Target, a macro domain-containing protein from Eubacteriales: MNIREEQKDLFVVPQGYYLAHCISGDYALGAGIAKQFVDVYNMRYKLHSQYPIPDGEKYAHVGKAILVDNVFNLVTKPRCFQKPTYETLYDALVDMRDYCEEYDIVKIAMPRIGCGLDRLEWDKVYDMLETVFYTTDIEILICTL

Starting binder, an 81-residue minibinder: MSDETIEEFARRYRAVLEANSPDFFEELFEVYLDFKREYAGHPHAEEIHRAMLLVFGEFEREMRARRKAEAARARRSGRGR

The two are predicted to dock like this:
């Protein structure tokens, strides 16, 4: 595992990187960096189309990583107005790690996930990334503005 | 490296699991962070960190087991109206 941080636009990282960001289970993607994923990838439409919320449910399962194109959508909270916990972020990161190991994905780029509008502390999220990816050969690039 | 240090981390970790509070993940994570800070300047910090990560692997297993049990209870009590 190798975590590094660079001042870089997440949407211009080199080829070969998968991207990751946090979303709510209602697929709102209405704030923060998720709006750029809607603009660049049409992500809200693709999520509804490829991973429809099950009949009778109001949101996708929290604690999962949903891969669309080269983008892991980490479901960390049920609805857009709620906040994630460290537990829901941890579960989603574990799900993403397991997916990456199964499909030989070794390069992930992400913002400082869970921070800002979601109000998790970056020091703690960074340490969480270490605990989840410690046993892997996955390279993590943290993109900051 | 001090085996007593790793044993103390493991004791605190197990105490949180045995208490089984609704917030046990947050409590376990805080125990991990507290110990990581305590060892930052230790002569064997890297070895201690690796040992803590192995104990955290047990944590991951326990969290998955707890979720499985919670899902099983929800299915029994989540019957329709």
């Amino acid at each position: 595992m190798n975590i590094r941080e660079e001042q870089k636009d997440l949407f211009v990282v080199p080829q070969g990187y998968y991207l990751a960001h946090c979303i709510s289970g209602d697929y709102a993607l209405g704030a923060g960096i998720a709006k750029q994923f809607v603009d660049v990838y049409n992500m809200r439409y693709k999520l509804h189309s490829q991973y429809p919320i099950p009949d009778g449910e109001k949101y996708a399962h929290v604690g999962k990583a949903i891969l669309v194109d080269n983008v892991f959508n980490l479901v960390t909270k049920p609805r857009c107005f709620q906040k994630p916990t460290y537990e829901t972020l941890y579960d989603a990161l574990v799900d993403m790690r397991d997916y990456c190991e199964e499909y030989d994905i070794v390069k992930i780029a992400m913002p400082r996930i869970g921070c800002g509008l979601d109000r998790l502390e970056w020091d703690k999220v960074y340490d969480m990334l270490e605990t989840v990816f410690y046993t892997t050969d996955i390279e993590i690039l943290i993109c900051t503005l | 490296m001090s085996d007593e240090t790793i044993e103390e981390f493991a004791r605190r970790y197990r105490a949180v699991l045995e208490a089984n509070s609704p917030d046990f993940f947050e409590e376990l994570f805080e125990v991990y962070l507290d110990f990581k800070r305590e060892y930052a300047g230790h002569p064997h910090a890297e070895e201690i960190h690796r040992a803590m990560l192995l104990v955290f692997g047990e944590f991951e297993r326990e969290m998955r087991a707890r979720r499985k049990a919670e899902a099983a209870r929800a299915r029994r009590s989540g019957r329709g109206r």

The site is largely helical, running from Tyr86 to Glu101 and from Lys124 to Tyr134 of the target, with Thr135 and Thr136 in an adjoining loop. It mixes acidic residues (Glu87, Asp91, Asp98, Asp127, Glu130) with basic ones (Arg97, Lys124) and exposed tyrosines (Tyr86, Tyr90, Tyr134). The binder covers it with helices 2 and 3. On helix 2, Phe25 and Phe29 lie against Tyr86 and Met128; on helix 3, Leu53 and Phe56 meet Thr131, and Glu60, Arg64 and Arg67 form salt bridges. Nothing here is measured: the structures are models, and every effect on binding is a computed prediction.

## Variant 1: K36W and E60I

Both mutations replace charged residues. Lys36, on helix 2, forms salt bridges with the target's Asp127 and Glu130; Glu60, on helix 3, forms one with Arg97. With K36W and E60I in place, the target is predicted to be engaged about as well as by the parent sequence, which is retained. The binder shifts in its modelled pose. Trp36 now lies against Tyr134, while Ile60 has no steady contact. The binder's Arg37 pairs with Asp127, and Arg64 exchanges Asp98 for Asp91. These new contacts may offset the lost ones.

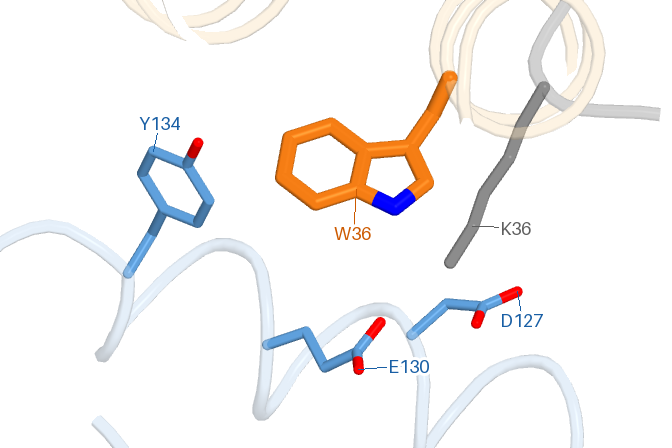
K36W, with the old side chain in gray, the new one in orange and the target's Asp127, Glu130 and Tyr134 in blue. These views use one predicted model apiece and draw its polar contacts as dashes; some don't hold up in repeat predictions, and the text doesn't count them.

## Variant 2: E30N

Glu30, on helix 2, forms a salt bridge with the target's Lys124. The mutation keeps a polar side chain but removes its charge. With E30N in place, the binder is predicted to match the parent sequence, which stays unchanged. Asn30 makes only marginal contact with Lys124. The salt bridge therefore seems to add little in this setting.

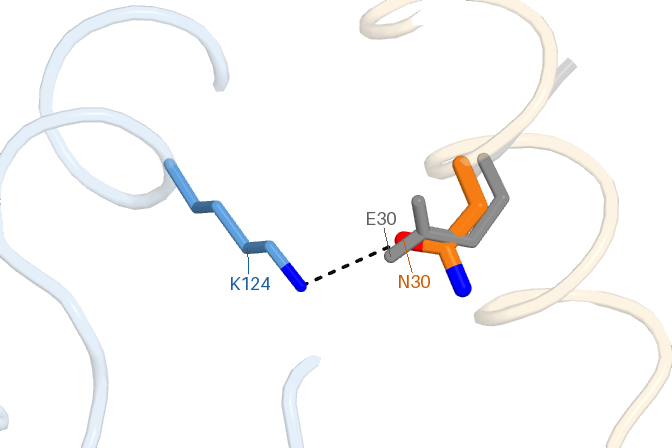
E30N beside the target's Lys124.

## Variant 3: F25W, E26Q and E60T

Phe25 sits among the target's Tyr86, Glu87, Tyr90 and Met128. Its neighbor Glu26 only grazes Tyr86 and Glu87, and Glu60 pairs with Arg97. Assessed for binding to the target, the variant is predicted to bind far less strongly than the parent sequence, which is kept. The model gives no reliable placement, so no new contacts can be read. The larger Trp25 may fit poorly, but with three mutations together the cause remains open.

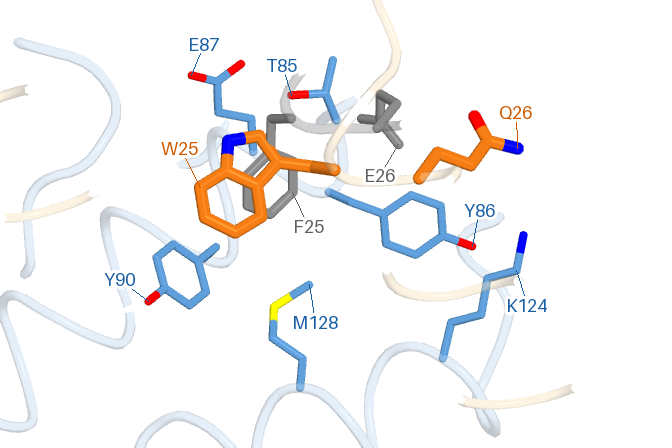
F25W and E26Q near the target's Tyr86, Glu87, Tyr90 and Met128.

## Variant 4: K36F, R50K and F56Y

Lys36 again gives up its salt bridges with the target's Asp127 and Glu130. On helix 3, Arg50 lies against Tyr134, and Phe56 against Tyr90 and Thr131. With the three mutations in place, the target is predicted to be engaged far worse than by the parent sequence, which is retained. The modelled pose is too uncertain to show what the new residues touch. Loss of charge at position 36 is not a sufficient explanation, since K36W also removes it in a variant predicted to hold level.

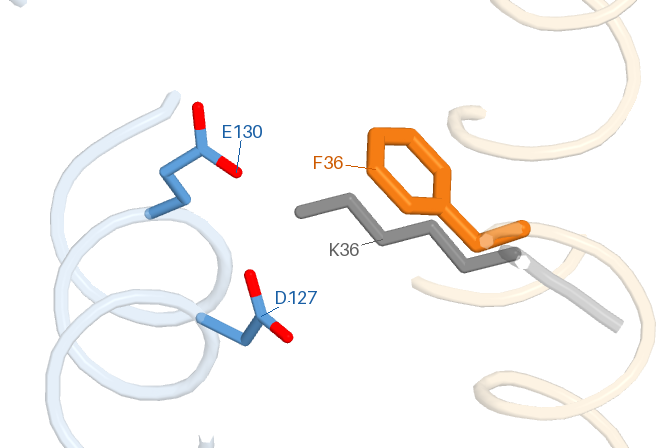
K36F, laid onto the earlier design's pose, facing the target's Asp127 and Glu130.

## Variant 5: K36P, R50H and L53F

Position 36 now receives proline. Arg50 contacts the target's Tyr134, and Leu53, also on helix 3, covers Thr131 and Tyr134. With these mutations, the binder is predicted to underperform the parent sequence by a wide margin, and the parent is unchanged. Again no dependable interface emerges. Proline is poorly tolerated inside helices, so K36P may disturb helix 2 itself, although the other two mutations cannot be excluded.

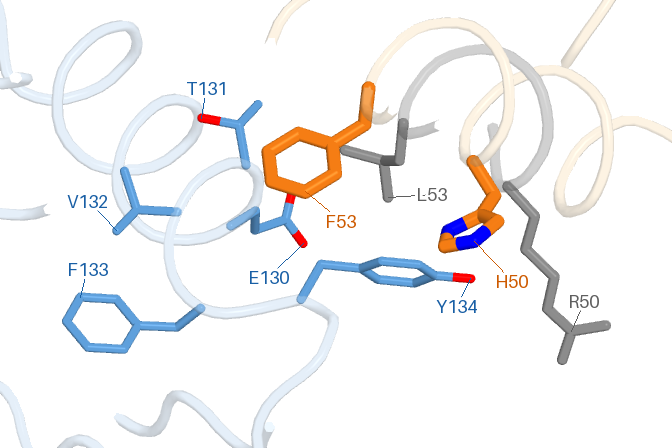
L53F and R50H, laid onto the earlier design's pose, near the target's Glu130, Thr131 and Tyr134.

## Variant 6: E27Q and H49K

Glu27, on helix 2, has no steady contact with the target. His49, on helix 3, lies at the edge of contact with Glu130. Assessed for binding to the target, the variant is predicted to bind far more strongly than the parent sequence; it becomes the new parent, carrying both mutations. Lys49 forms a salt bridge with Glu130, Gln27 remains without contact, and the binder's Arg61 now packs against Arg97. A positive charge facing Glu130 is a plausible reason, though the pair is not separated here.

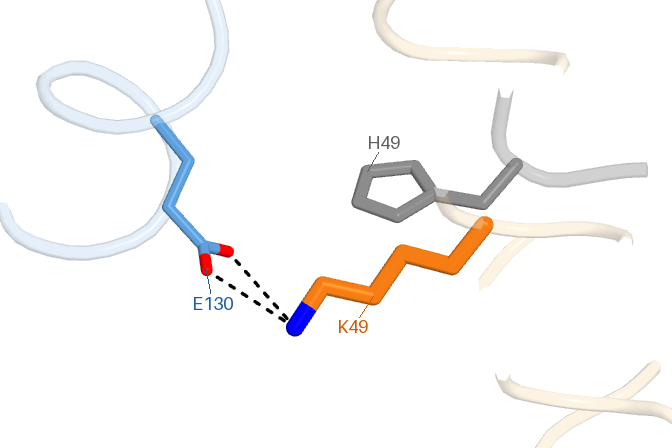
H49K beside the target's Glu130.

## Variant 7: R61K and R64G

Both residues are on helix 3. Arg61 forms a salt bridge with the target's Glu101, hydrogen-bonds to Thr135 and packs on Arg97 despite the like charge. Arg64 packs on Val94 and pairs with Asp98. With R61K and R64G in place, the target is predicted to be engaged far worse than by the parent sequence, which is kept. Neither new residue holds a steady contact. Salt bridges from Lys36 to Glu130 and Arg67 to Asp91 appear, but evidently do not compensate. Lys61 keeps the charge, so charge alone may not suffice there.

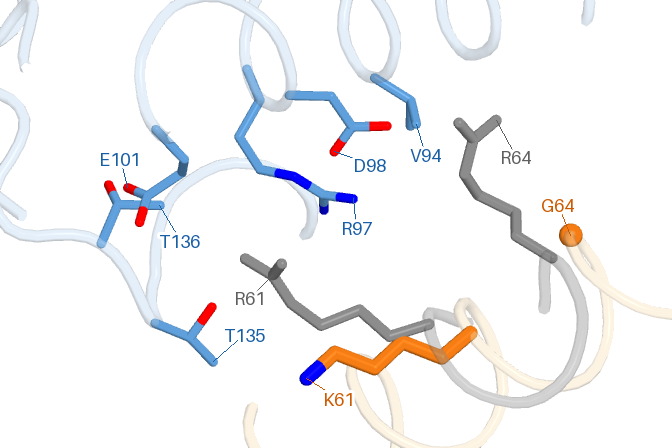
R61K and R64G near the target's Val94, Arg97, Asp98, Glu101 and Thr135.

## Variant 8: K49Y

This single mutation replaces Lys49, which pairs with the target's Glu130. With K49Y in place, the binder is predicted to underperform the parent sequence, which stands. Tyr49 makes no steady contact. Lys36 forms a salt bridge with Glu130 instead, yet the prediction still falls. Tyrosine carries no positive charge to offer this acidic residue, which probably matters.

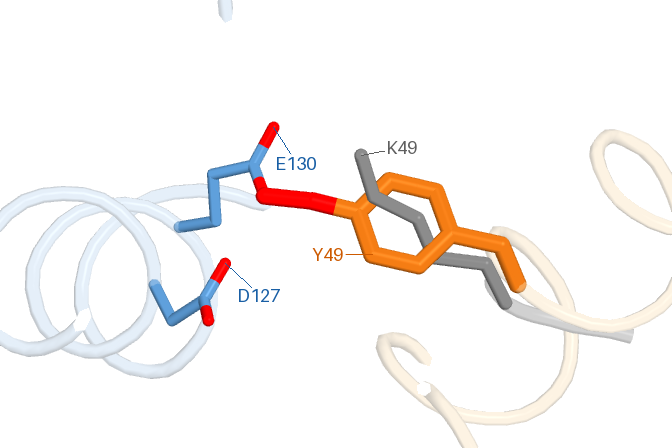
K49Y near the target's Asp127 and Glu130.

## Variant 9: M63Q

Met63, on helix 3, has no steady contact with the target. The mutation exchanges a hydrophobic side chain for a polar one. Assessed for binding to the target, the variant is predicted to bind more strongly than the parent sequence and replaces it. Gln63 touches nothing either. Elsewhere, Phe24 gains a backbone hydrogen bond to Glu87 and packs on Glu87 and Tyr90, while Phe29, Leu33 and Lys36 each lose a packing contact. Position 63 has no direct contact to explain the gain.

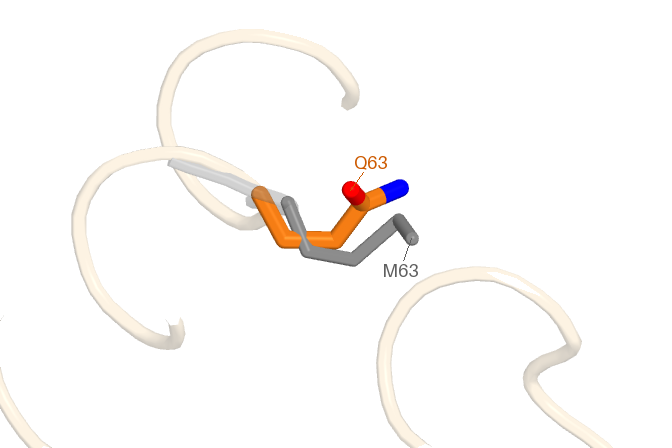
M63Q, with no target residue close enough to be drawn.

## Variant 10: R12H and Y13F

These mutations are on helix 1. Arg12 has no steady contact with the target, and Tyr13 only brushes Thr131. With R12H and Y13F in place, the target is predicted to be engaged about as well as by the parent sequence, which is retained. Neither new side chain makes steady contact. Phe24 loses its contacts with Glu87 and Tyr90, while Phe29 regains Met128, and Glu30 and Leu33 reach Lys124. Helix 1 seems peripheral to the interface.

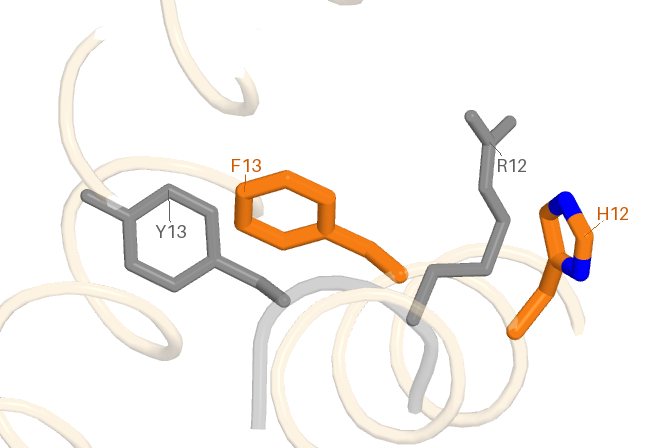
Y13F and R12H, with the old binder laid onto the new pose and no target residue close enough to be drawn.

## Variant 11: E38A and K49H

Glu38, on helix 2, has no steady contact with the target; Lys49 forms the salt bridge with Glu130. With both mutations, the binder is predicted to fall far short of the parent sequence, which remains in place. Ala38 is still without contact, and His49 makes only slight contact with Glu130. Backbone hydrogen bonds from Phe24 and Phe25 to Glu87 are also lost. The weaker link to Glu130 is a likely contributor, but this pair does not isolate it.

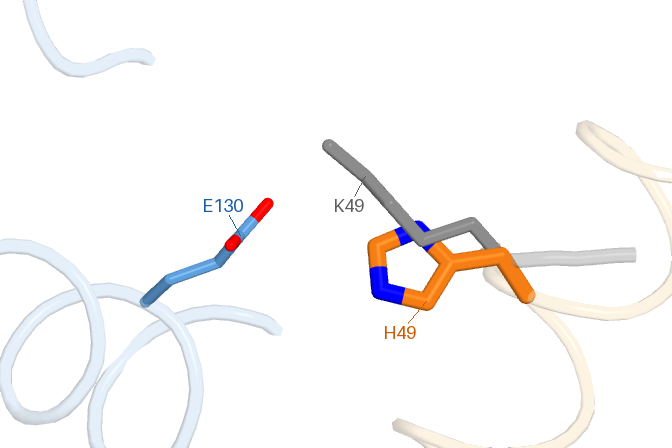
K49H, from the variant that also carries E38A, beside the target's Glu130.

## Variant 12: R61S

Here Arg61 changes alone. It pairs with the target's Glu101, hydrogen-bonds to Thr135 and packs on Arg97. Assessed for binding to the target, the variant is predicted to bind far less strongly than the parent sequence, which is kept. The model finds no trustworthy pose. Serine is short and uncharged, so it cannot replace the salt bridge with Glu101.

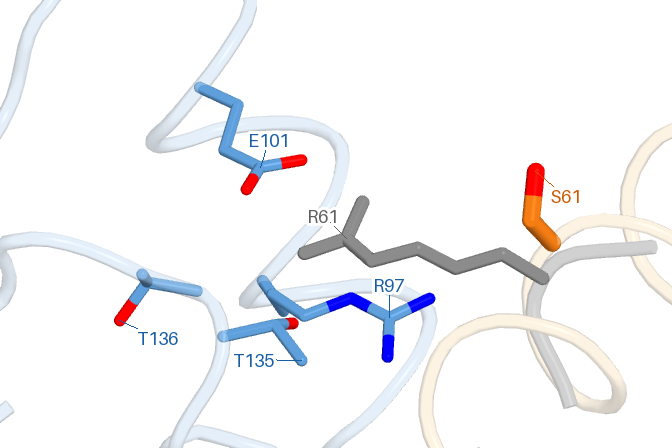
R61S, laid onto the earlier design's pose, near the target's Arg97, Glu101 and Thr135.

## Variant 13: Y13W, F24L and E60D

Tyr13 barely reaches the target's Thr131. Phe24 packs on Glu87 and Tyr90 and has a backbone hydrogen bond to Glu87. Glu60 pairs with Arg97. With the three mutations in place, the target is predicted to be engaged far worse than by the parent sequence, which is unchanged. Trp13 and Leu24 make no steady contact, and Asp60 turns to Tyr90, leaving Arg97 unpaired by this position. Aspartate's shorter side chain may explain that switch, but the overall loss cannot be assigned to one mutation.

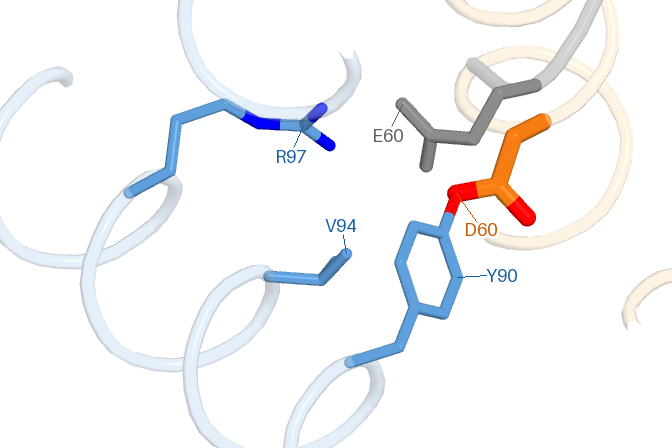
E60D near the target's Tyr90, Val94 and Arg97.

## Variant 14: K49H

This variant tests the mutation to histidine without E38A. Lys49 supplies the salt bridge with the target's Glu130. With K49H in place, the binder is predicted to underperform the parent sequence by a wide margin, and the parent stands. His49 hydrogen-bonds to Glu130, and Phe29, Phe56 and Glu60 gain packing, but Phe24 loses its contacts with Glu87 and Tyr90. Histidine is mostly uncharged at neutral pH, so the hydrogen bond is probably a weaker substitute for the salt bridge.

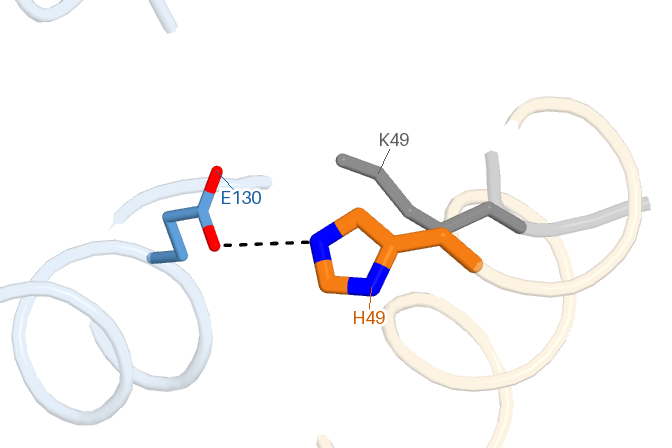
K49H as a single mutation, beside the target's Glu130.

## Variant 15: F29N, E38A and R73A

Phe29, on helix 2, packs on the target's Lys124 and Asp127. Glu38 and Arg73, the latter on helix 3, have no steady contact. Assessed for binding to the target, the variant is predicted to bind more strongly than the parent sequence and takes its place, with all three mutations carried forward. Asn29 hydrogen-bonds to Asp127; Ala38 and Ala73 touch nothing. A polar side chain plausibly suits these charged neighbors better than phenylalanine, but the three contributions are not separated.

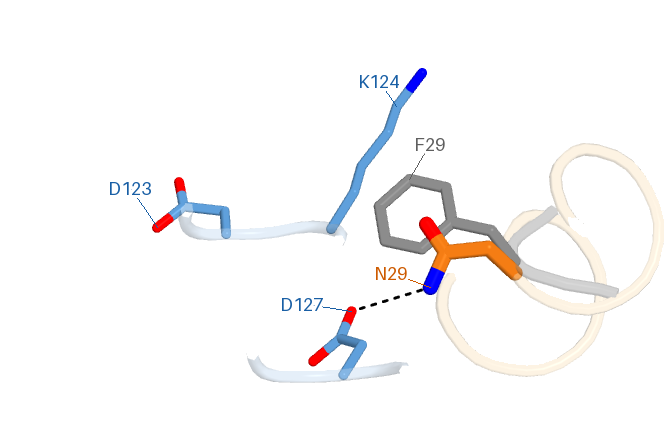
F29N near the target's Asp123, Lys124 and Asp127.

## Variant 16: N29E and L54R

Asn29 hydrogen-bonds to the target's Asp127, and Leu54, on helix 3, packs on Tyr134. With N29E and L54R in place, the target is predicted to be engaged about as well as by the parent sequence, which is retained. Glu29 packs on Lys124 and Asp127, and Arg54 still lies against Tyr134. Attraction to Lys124 may balance repulsion from Asp127.

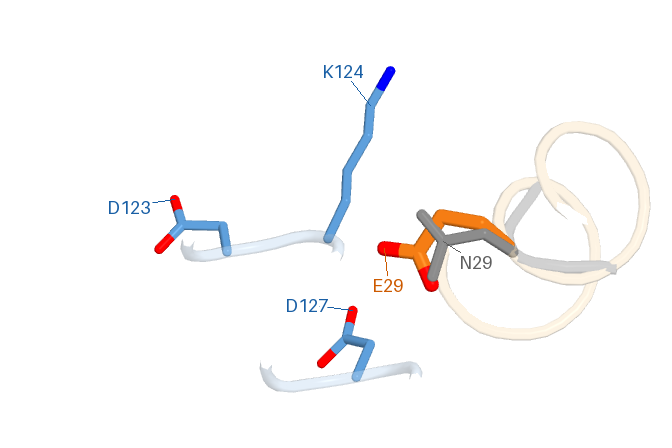
N29E near the target's Asp123, Lys124 and Asp127.

## Variant 17: E60K and R64K

Glu60 pairs with the target's Arg97; Arg64 pairs with Asp98 and packs on Val94. With both changed to lysine, the binder is predicted to perform far below the parent sequence, which remains the best. No reliable contacts can be read. Lys60 would place a positive charge where Arg97 had an acidic partner, a probable source of repulsion, although R64K may also contribute.

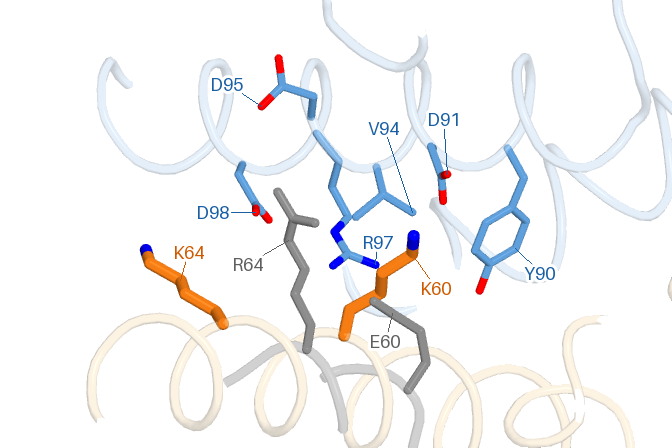
R64K and E60K, laid onto the earlier design's pose, near the target's Tyr90, Val94, Arg97 and Asp98.

## The best design and what the site favors

The best design overall is the parent sequence established by variant 15. It carries E27Q, F29N, E38A, H49K, M63Q and R73A, and is predicted to bind far more strongly than the starting binder: MSDETIEEFARRYRAVLEANSPDFFEQLNEVYLDFKRAYAGHPHAEEIKRAMLLVFGEFEREQRARRKAEAAAARRSGRGR

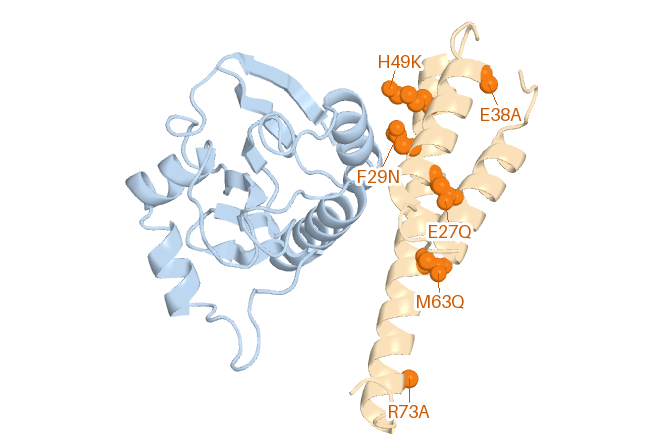
The whole modelled complex, target in pale blue and binder in pale orange, with the side chains that differ from the start as orange spheres.

The predictions favor matching each charge on the target. Position 49 is the clearest case: lysine pairs with Glu130, and both tyrosine and histidine lower the prediction when tested alone. Position 61 favors arginine, which reaches Glu101, Thr135 and Arg97; serine alone is far worse, and lysine also loses in company with R64G.

Other lessons are less certain. Arg64 serves Asp98 and Val94, and both variants that replace it fall, but each has a second mutation. Glu60 suits Arg97, yet E60I is tolerated alongside K36W, so the acid is not proven essential. At position 36, lysine pairs with Asp127; tryptophan is tolerated in one combination, while proline is best avoided within the helix.

Phe24 and Phe25 cover Glu87 and Tyr90, and Leu53 and Leu54 cover Tyr134. Keeping these hydrophobic contacts is sensible, though no single mutation tests them, and arginine at position 54 appears tolerable. Near Lys124 and Asp127, position 29 accepts polar asparagine, while the charge at position 30 seems dispensable. Finally, M63Q shows that a residue without direct contact can still alter the prediction, for reasons the contacts do not reveal.